Biochemist: Which surface does this 70-residue minibinder cover on its target, a coil containing protein from unclassified Caudoviricetes?

The target sequence: MSNWRLKKNQSGRLHLISDTGDQICAFWNCKSRNKNARLIKHSPELFELLAEISNEAGYYESQSGMVISWRERADNLLAIISGDDDEL

The starting binder: ESKMYVVFEIENKNGDIEIIGFPVPKELEGKSDEEILKARAKNPPSFILKIILKFLRGIKIKVRVYREKR

The predicted pose of the binder on its target:
Amino acid sequence: MSNWRLKKNQSGRLHLISDTGDQICAFWNCKSRNKNARLIKHSPELFELLAEISNEAGYYESQSGMVISWRERADNLLAIISGDDDEL
Amino acid sequence: ESKMYVVFEIENKNGDIEIIGFPVPKELEGKSDEEILKARAKNPPSFILKIILKFLRGIKIKVRVYREKR
């Protein structure tokens, strides 16, 4: 799991820093800046949680024979995020 | 701290604009804005941008090069 950090520079602009110290991105002031920054900082954790939930739902489907309607949406998002860089 | 960014200005359905910049690699810093944006199109940013675009459900996206003042 990544340990990304949010840090303000001397001018007050918010930066996201990787666990190796590299700058990932910067956030300009706007209405939702802090919310966006928190979401992005935790995006690896959100991705991992969604993958775990999708796997559990798949197990439930295999045991019950039922279909969980949101699972396709979850798998599509996971696939988009995991896909080849060429597909962007 | 990078001196140049590719900045995404994303307008959502509410009309709010979110602004996020990604550092320009040093090998591109001497290039024109058009060359930088072309290079970025071939080498898109991290999966973070994928998440931002999906989460914000933006209806308009503007991309430009931003240069830090001195």
């Amino acid at each position: 799991m990544s340990n990304w950090r949010l840090k303000k520079n001397q001018s007050g602009r918010l930066h996201l820093i990787s666990d190796t110290g590299d700058q990932i991105c910067a956030f300009w002031n706007c209405k939702s800046r802090n919310k966006n920054a928190r979401l992005i900082k935790h995006s690896p954790e959100l991705f991992e949680l969604l993958a775990e939930i999708s796997n559990e739902a798949g197990y439930y489907e295999s045991q019950s024979g039922m279909v969980i309607s949101w699972r396709e949406r979850a798998d599509n998002l996971l696939a988009i995020i995991s896909g080849d860089d060429d597909e962007l | 701290e990078s001196k140049m960014y590719v900045v995404f200005e994303i307008e959502n359905k509410n009309g709010d604009i979110e602004i996020i910049g990604f550092p320009v690699p040093k090998e591109l810093e001497g290039k024109s804005d058009e060359e930088i944006l072309k290079a970025r199109a071939k080498n898109p940013p991290s999966f973070i941008l994928k998440i931002i675009l999906k989460f914000l459900r933006g209806i308009k996206i503007k991309v430009r090069v931003y240069r830090e003042k001195r």

Structural biologist: One binder strand pairs with the target's backbone at Ala26 and Trp28, while a binder helix covers a largely hydrophobic patch including target Trp4, Leu39, Ile40 and Ile81. All structures and binding outcomes here are computational estimates, not measurements. Each round modifies the template, meaning the best design so far.

Biochemist: What happens with Pro23Trp and Ile51Tyr?

Structural biologist: The proline rests against target Gln23, the isoleucine against target Ser43. The pair is predicted to weaken binding greatly. No reliable bound arrangement emerges; perhaps one or both rings are too bulky.

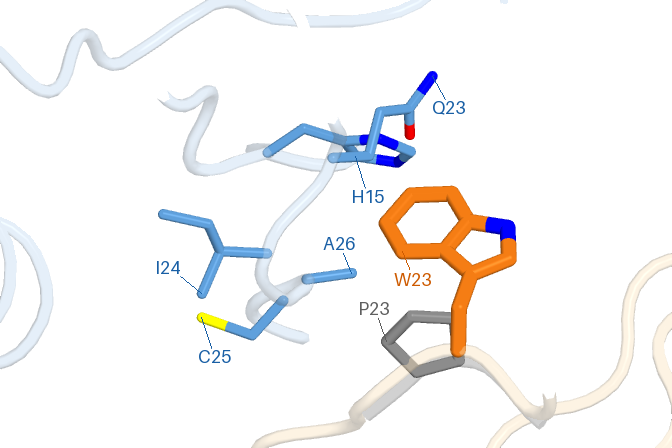
Pro23Trp, with the old side chain gray, the new one orange, and target His15, Gln23, Ile24, Cys25 and Ala26 blue. In every panel, a dashed line is a polar contact in that particular model; some don't hold up in repeat predictions, and the text doesn't count them.

Biochemist: And Ser2Phe with Phe47Trp?

Structural biologist: Ser2's backbone hydrogen-bonds to target Gln23, and binder Phe47, in the helix, touches target Trp4. Predicted binding is essentially unchanged. The new rings lie against the same partners, which may preserve the fit.

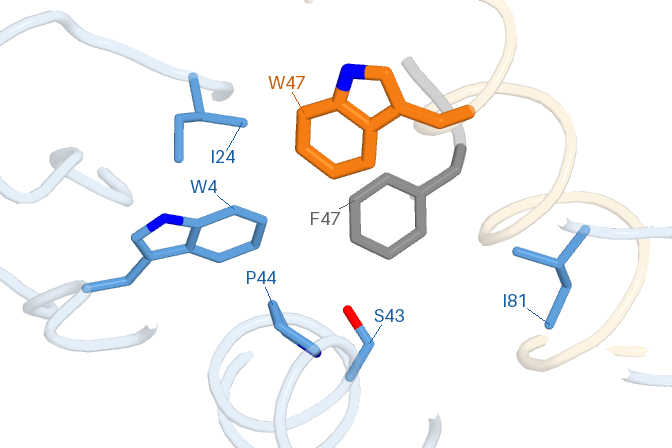
Phe47Trp near target Trp4, Ile24, Ser43, Pro44 and Ile81.

Biochemist: What about Glu1Gln, Ile20Leu and Tyr66Leu?

Structural biologist: Glu1 hydrogen-bonds to target Asn9 and His15, Ile20 contacts target Cys25 and Phe27, and Tyr66 engages target Arg13 and Trp28. These substitutions are predicted to weaken binding sharply. The binder has no dependable placement, so contacts cannot tell us which is responsible.

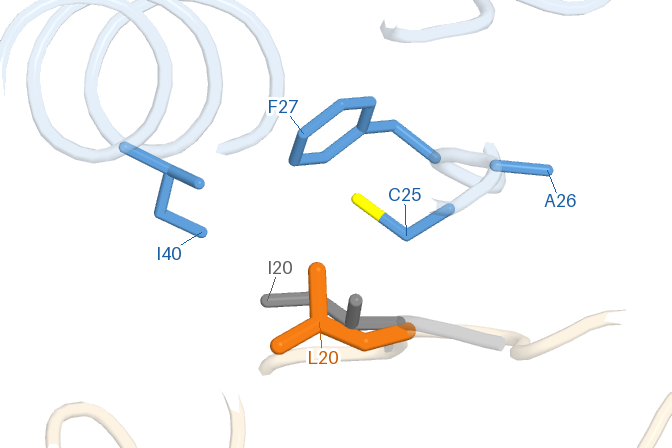
Ile20Leu beside target Cys25, Ala26, Phe27 and Ile40.

Biochemist: How do Glu18Asn and Ile19Pro fare?

Structural biologist: In the pairing strand, Glu18 hydrogen-bonds to target Asn36, and Ile19 meets target Trp28 through backbone and side chain. The substitutions are predicted to strengthen binding, and both enter the template. Those contacts persist, since proline's carbonyl can still accept a hydrogen bond. Both residues also reach target Cys30, possibly tightening this edge.

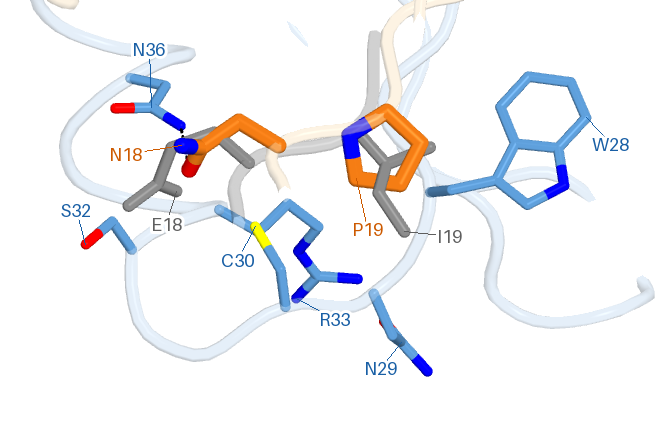
Glu18Asn and Ile19Pro near target Trp28, Cys30 and Asn36.

Biochemist: What of Ile51Thr and Leu53Ile, in the helix?

Structural biologist: Ile51 touches target Ser43 and Ile81, and Leu53 target Leu88. Binding is predicted to stay about level. These contacts fade, but binder Phe55 gains target Leu46, perhaps compensating.

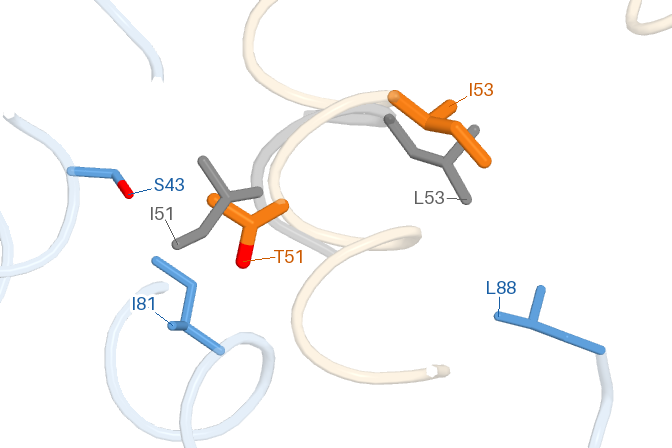
Ile51Thr and Leu53Ile with target Ser43, Ile81 and Leu88.

Biochemist: And Ile48Thr, Ile52Val and Leu56Phe?

Structural biologist: Along the helix, Ile48 meets target Trp4 and Ile24, Ile52 target Ile40, and Leu56 target Asn36. This round is predicted to strengthen binding and becomes the template. Thr48 loses target Trp4, Val52 keeps its partner, Phe56 adds target Ile40, and binder Phe47 gains target Trp4, Ser43 and Pro44. The two smaller side chains may let the helix settle better, though no substitution is isolated.

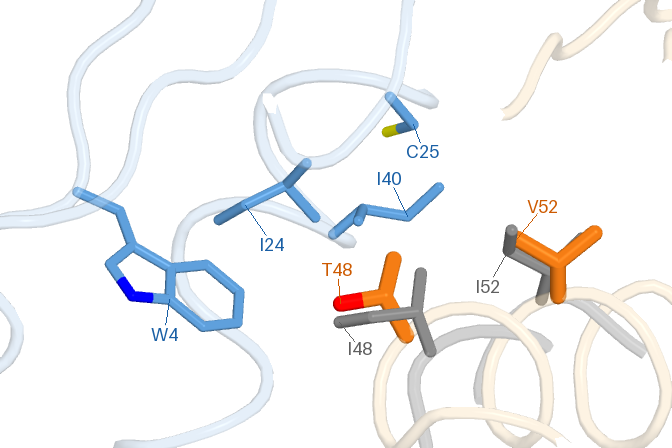
Ile48Thr and Ile52Val near target Trp4, Ile24, Cys25 and Ile40.

Biochemist: What do Asn12Asp and Lys50Arg do?

Structural biologist: Asn12 has no lasting target contact; Lys50 hydrogen-bonds to target Ile81's backbone. Together they are predicted to strengthen binding, so the template takes both. Asp12 remains unengaged, while Arg50 bonds to target Ile80's backbone and forms a salt bridge with target Asp86. Arginine's broad charged group plausibly suits this double role, although Asp12 could contribute.

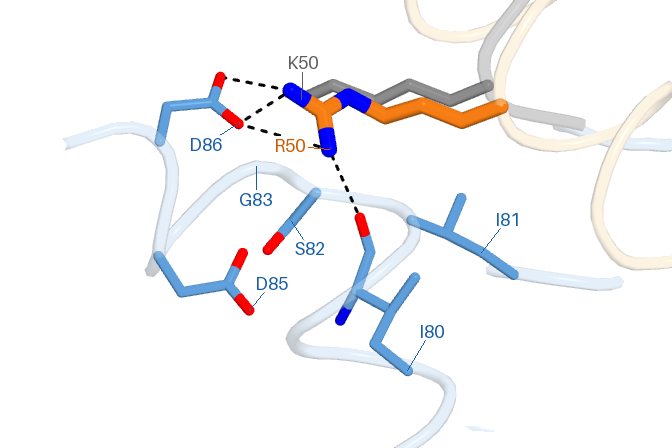
Lys50Arg beside target Ile80, Ile81 and Asp86.

Biochemist: How about Phe55Met and Phe56Leu?

Structural biologist: Phe55 covers target Leu39, and Phe56 target Asn36 and Ile40. Little change in binding is predicted. Met55 keeps its partner and Leu56 only grazes target Asn36, suggesting neither ring is essential.

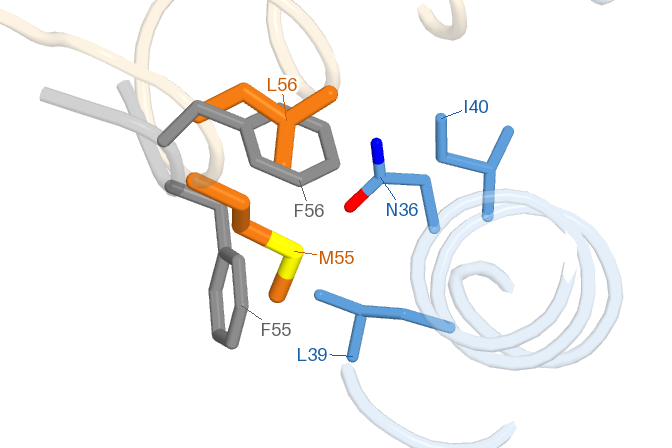
Phe55Met and Phe56Leu with target Asn36, Leu39 and Ile40.

Biochemist: And Phe55Leu with Phe56Leu?

Structural biologist: Starting from those same ring contacts, predicted binding again holds steady. The leucines touch target Leu39 and Asn36, and binder Ile51 gains target Ile40, so aliphatic packing apparently suffices.

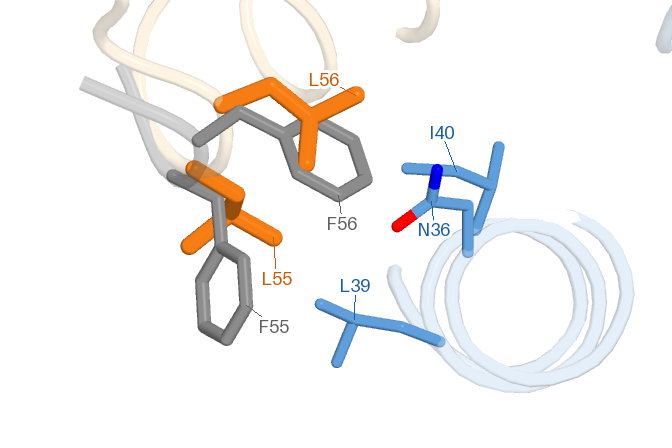
Phe55Leu and Phe56Leu with target Asn36, Leu39 and Ile40.

Biochemist: What follows from Ser2Glu, Ile17Thr and Arg70Gln?

Structural biologist: Ser2 bonds to target Gln23, Ile17 brushes target Cys30, and Arg70 has no stable partner. The predicted effect is neutral. Glu2 loses the bond and the other two remain peripheral, suggesting these positions contribute little.

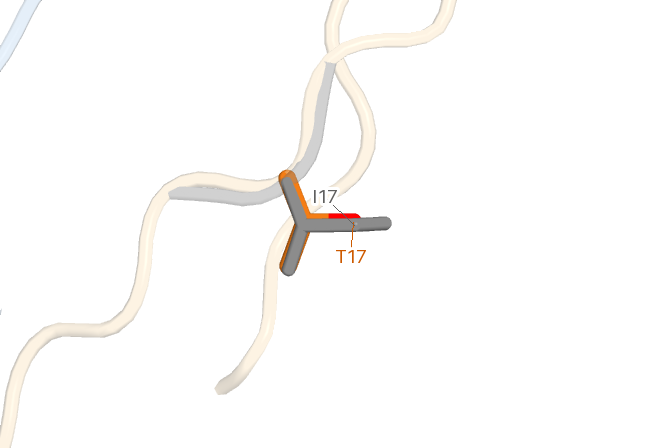
Ile17Thr, with no target residue close enough to draw.

Biochemist: What about Asn18Met, Phe55Leu and Phe56Leu?

Structural biologist: Asn18 touches target Cys30 and hydrogen-bonds to target Asn36; the rings cover target Asn36, Leu39 and Ile40. The combination is predicted to weaken binding. Met18 touches both partners without the bond, and binder Pro19 loses target Cys30. The leucines alone are neutral, which implicates methionine, whose length may disturb its neighbours.

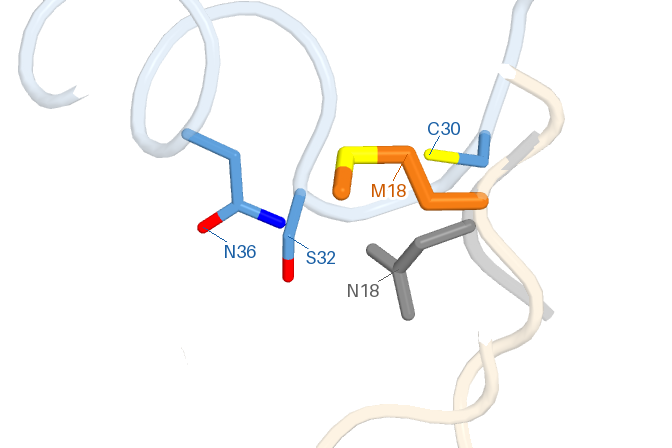
Asn18Met near target Cys30, Ser32 and Asn36.

Biochemist: And Ser2Thr with Val52Leu?

Structural biologist: Ser2 bonds to target Gln23, and Val52 sits against target Ile40. Replacing them is predicted to weaken binding. Both partners remain, though binder Phe56 loses target Ile40. Leucine may crowd the helix, but the contacts offer no clear explanation.

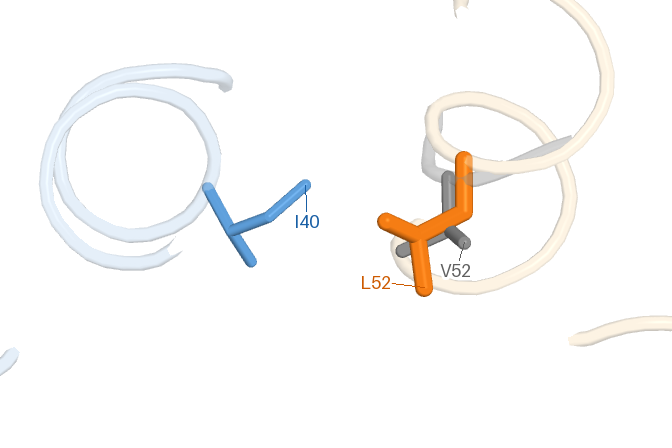
Val52Leu beside target Ile40.

Biochemist: How do Phe22Tyr and Ile51Tyr fare?

Structural biologist: Phe22, on the pairing strand, contacts target Cys25; Ile51 contacts target Ser43 and Ile81. The tyrosines are predicted to weaken binding. Tyr22 keeps its contact, but Tyr51 disengages and binder Arg50 loses target Ile80 and Ile81. Position 51 may lack room for a ring.

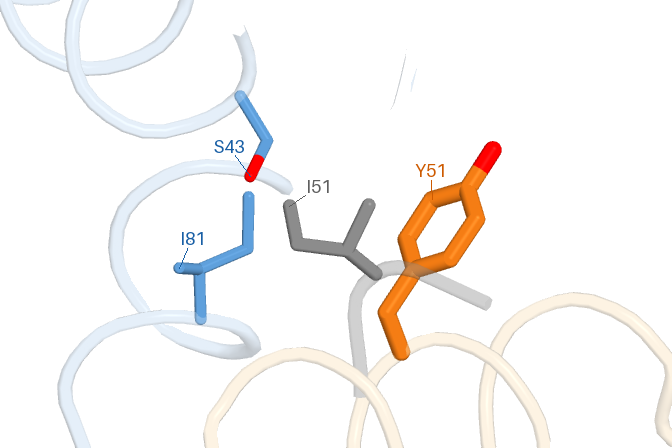
Ile51Tyr with target Ser43 and Ile81.

Biochemist: What happens with Pro19Ile and Arg40Tyr?

Structural biologist: Pro19 lies against target Trp28 and Cys30; Arg40, in the binder's other helix, makes no consistent contact. This pair is predicted to weaken binding severely. Tyr40 stays unengaged and the backbone pairing survives, but binder positions 18 and 19 both lose target Cys30. Proline probably shapes this edge, although Tyr40 could act indirectly.

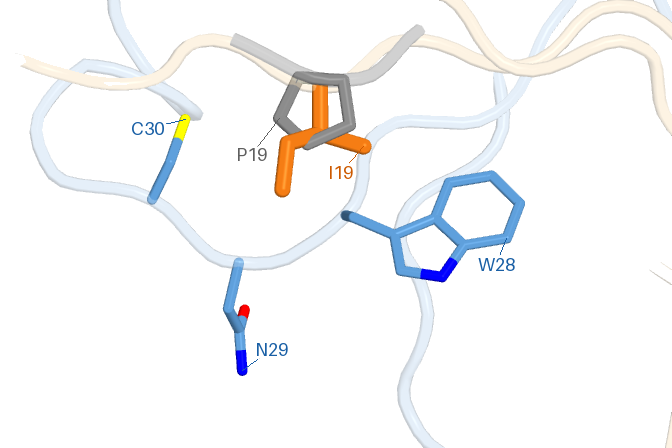
Pro19Ile beside target Trp28, Asn29 and Cys30.

Biochemist: And Ile17Thr with Asn18Ile?

Structural biologist: Ile17 skims target Cys30, which Asn18 touches while bonding to target Asn36. Predicted binding hardly moves. Ile18 keeps the cysteine contact without the hydrogen bond, so that bond seems dispensable.

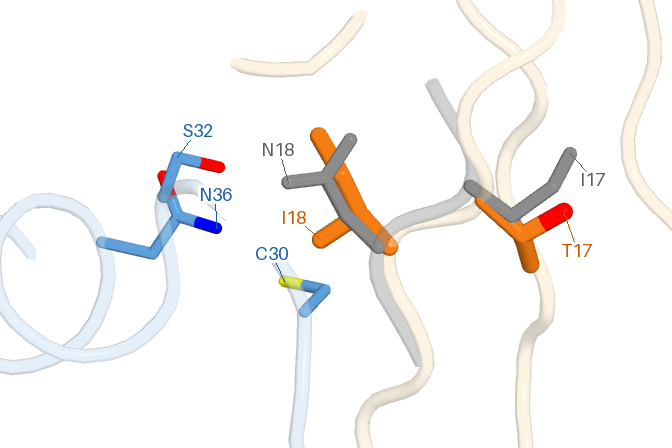
Ile17Thr and Asn18Ile near target Cys30, Ser32 and Asn36.

Biochemist: What of Phe47Lys, Ile51Gln and Lys54Arg?

Structural biologist: Binder Phe47 nestles among target Met1, Trp4, Ser43, Pro44, Phe47 and Ile81. Ile51 meets target Ser43 and Ile81, and Lys54 target Leu77. The round is predicted to weaken binding greatly. Gln51 retains target Ile81 and Arg54 reaches target Ile80 and Leu88, but Lys47 and binder Arg50 lose their partners. A charge probably suits the ring's hydrophobic pocket poorly, though the substitutions are not separated.

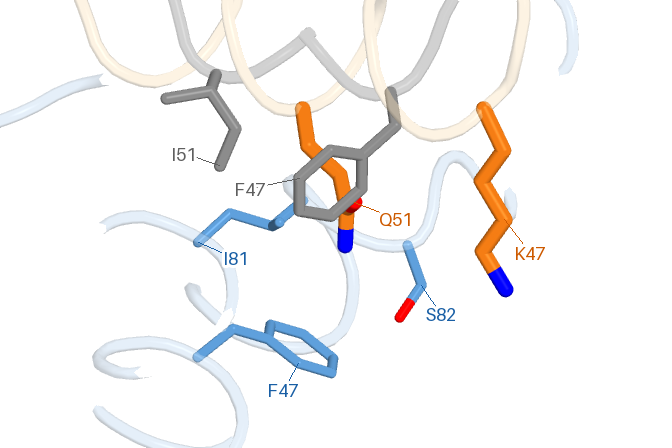
Phe47Lys and Ile51Gln near target Phe47, Ile81 and Ser82, with the old binder laid onto the new pose.

Biochemist: How about Ile17Leu and Arg50Val?

Structural biologist: Ile17 grazes target Cys30, while Arg50 holds target Ile80, Ile81 and Asp86. Binding is predicted to weaken. Leu17 remains marginal and Val50 touches only target Leu88, so arginine's lost hydrogen bond and salt bridge are the likely cost.

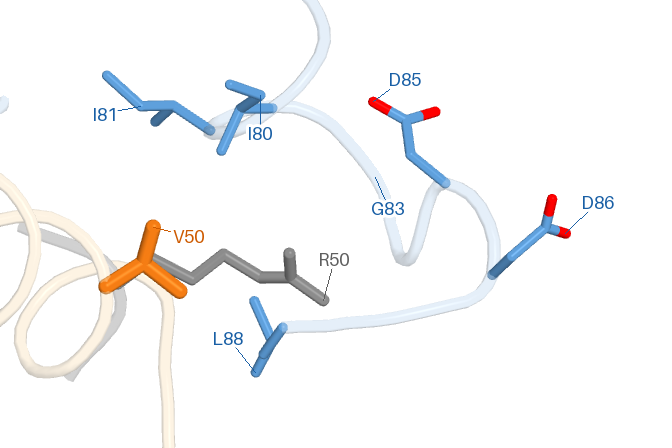
Arg50Val with target Ile80, Ile81, Asp86 and Leu88.

Biochemist: And Val52Met with Phe55Glu?

Structural biologist: The old residues cover target Ile40 and Leu39, respectively. These substitutions are predicted to weaken binding. Met52 keeps its partner, Glu55 has none, and binder Arg50 loses target Ile80 and Ile81. Glutamate probably suits the nonpolar surface poorly, and methionine's bulk may contribute.

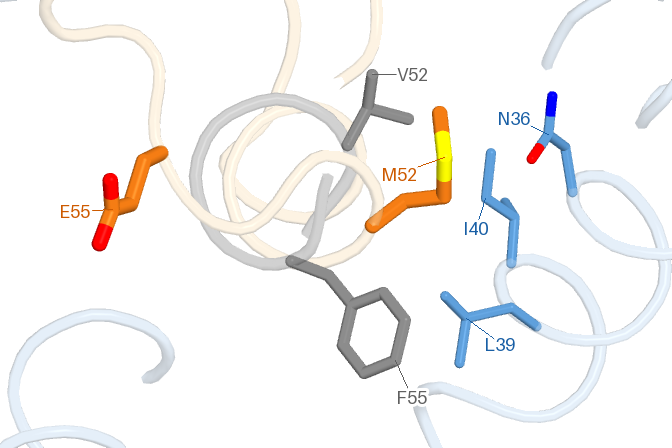
Val52Met and Phe55Glu near target Asn36, Leu39 and Ile40.

Biochemist: Which design comes out best overall?

Structural biologist: The template carrying Asn12Asp, Glu18Asn, Ile19Pro, Ile48Thr, Lys50Arg, Ile52Val and Leu56Phe, which together are predicted to strengthen binding greatly over the start.

Its sequence: ESKMYVVFEIEDKNGDINPIGFPVPKELEGKSDEEILKARAKNPPSFTLRIVLKFFRGIKIKVRVYREKR

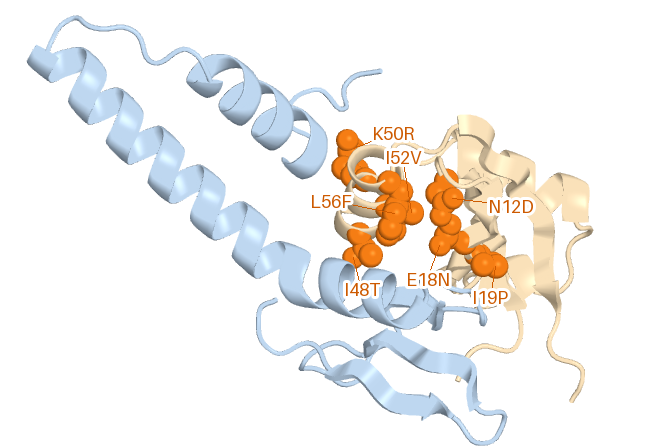
The final complex, target pale blue and binder pale orange, with side chains that differ from the start as orange spheres.

Biochemist: So what does this target want from a binder?

Structural biologist: The predictions favor a paired strand beside a closely fitting helix. On the strand, binder Pro19 and Gly21 pair with target Trp28 and Ala26, binder Ile20 and Phe22 cover target Cys25, and positions 18 and 19 both reach target Cys30.

On the binder's helix, they favor an aromatic ring at 47 for the pocket by target Trp4, arginine at 50 for target Ile80 and Asp86, compact side chains at 48 and 52, isoleucine or threonine at 51, and hydrophobic residues, not necessarily aromatic, at 55 and 56.

They disfavor charge at binder positions 47 and 55, large rings at 23 and 51, methionine at 18, longer side chains at 52, and losing Pro19 or Arg50, although most of these lessons are inferred from substitutions made together.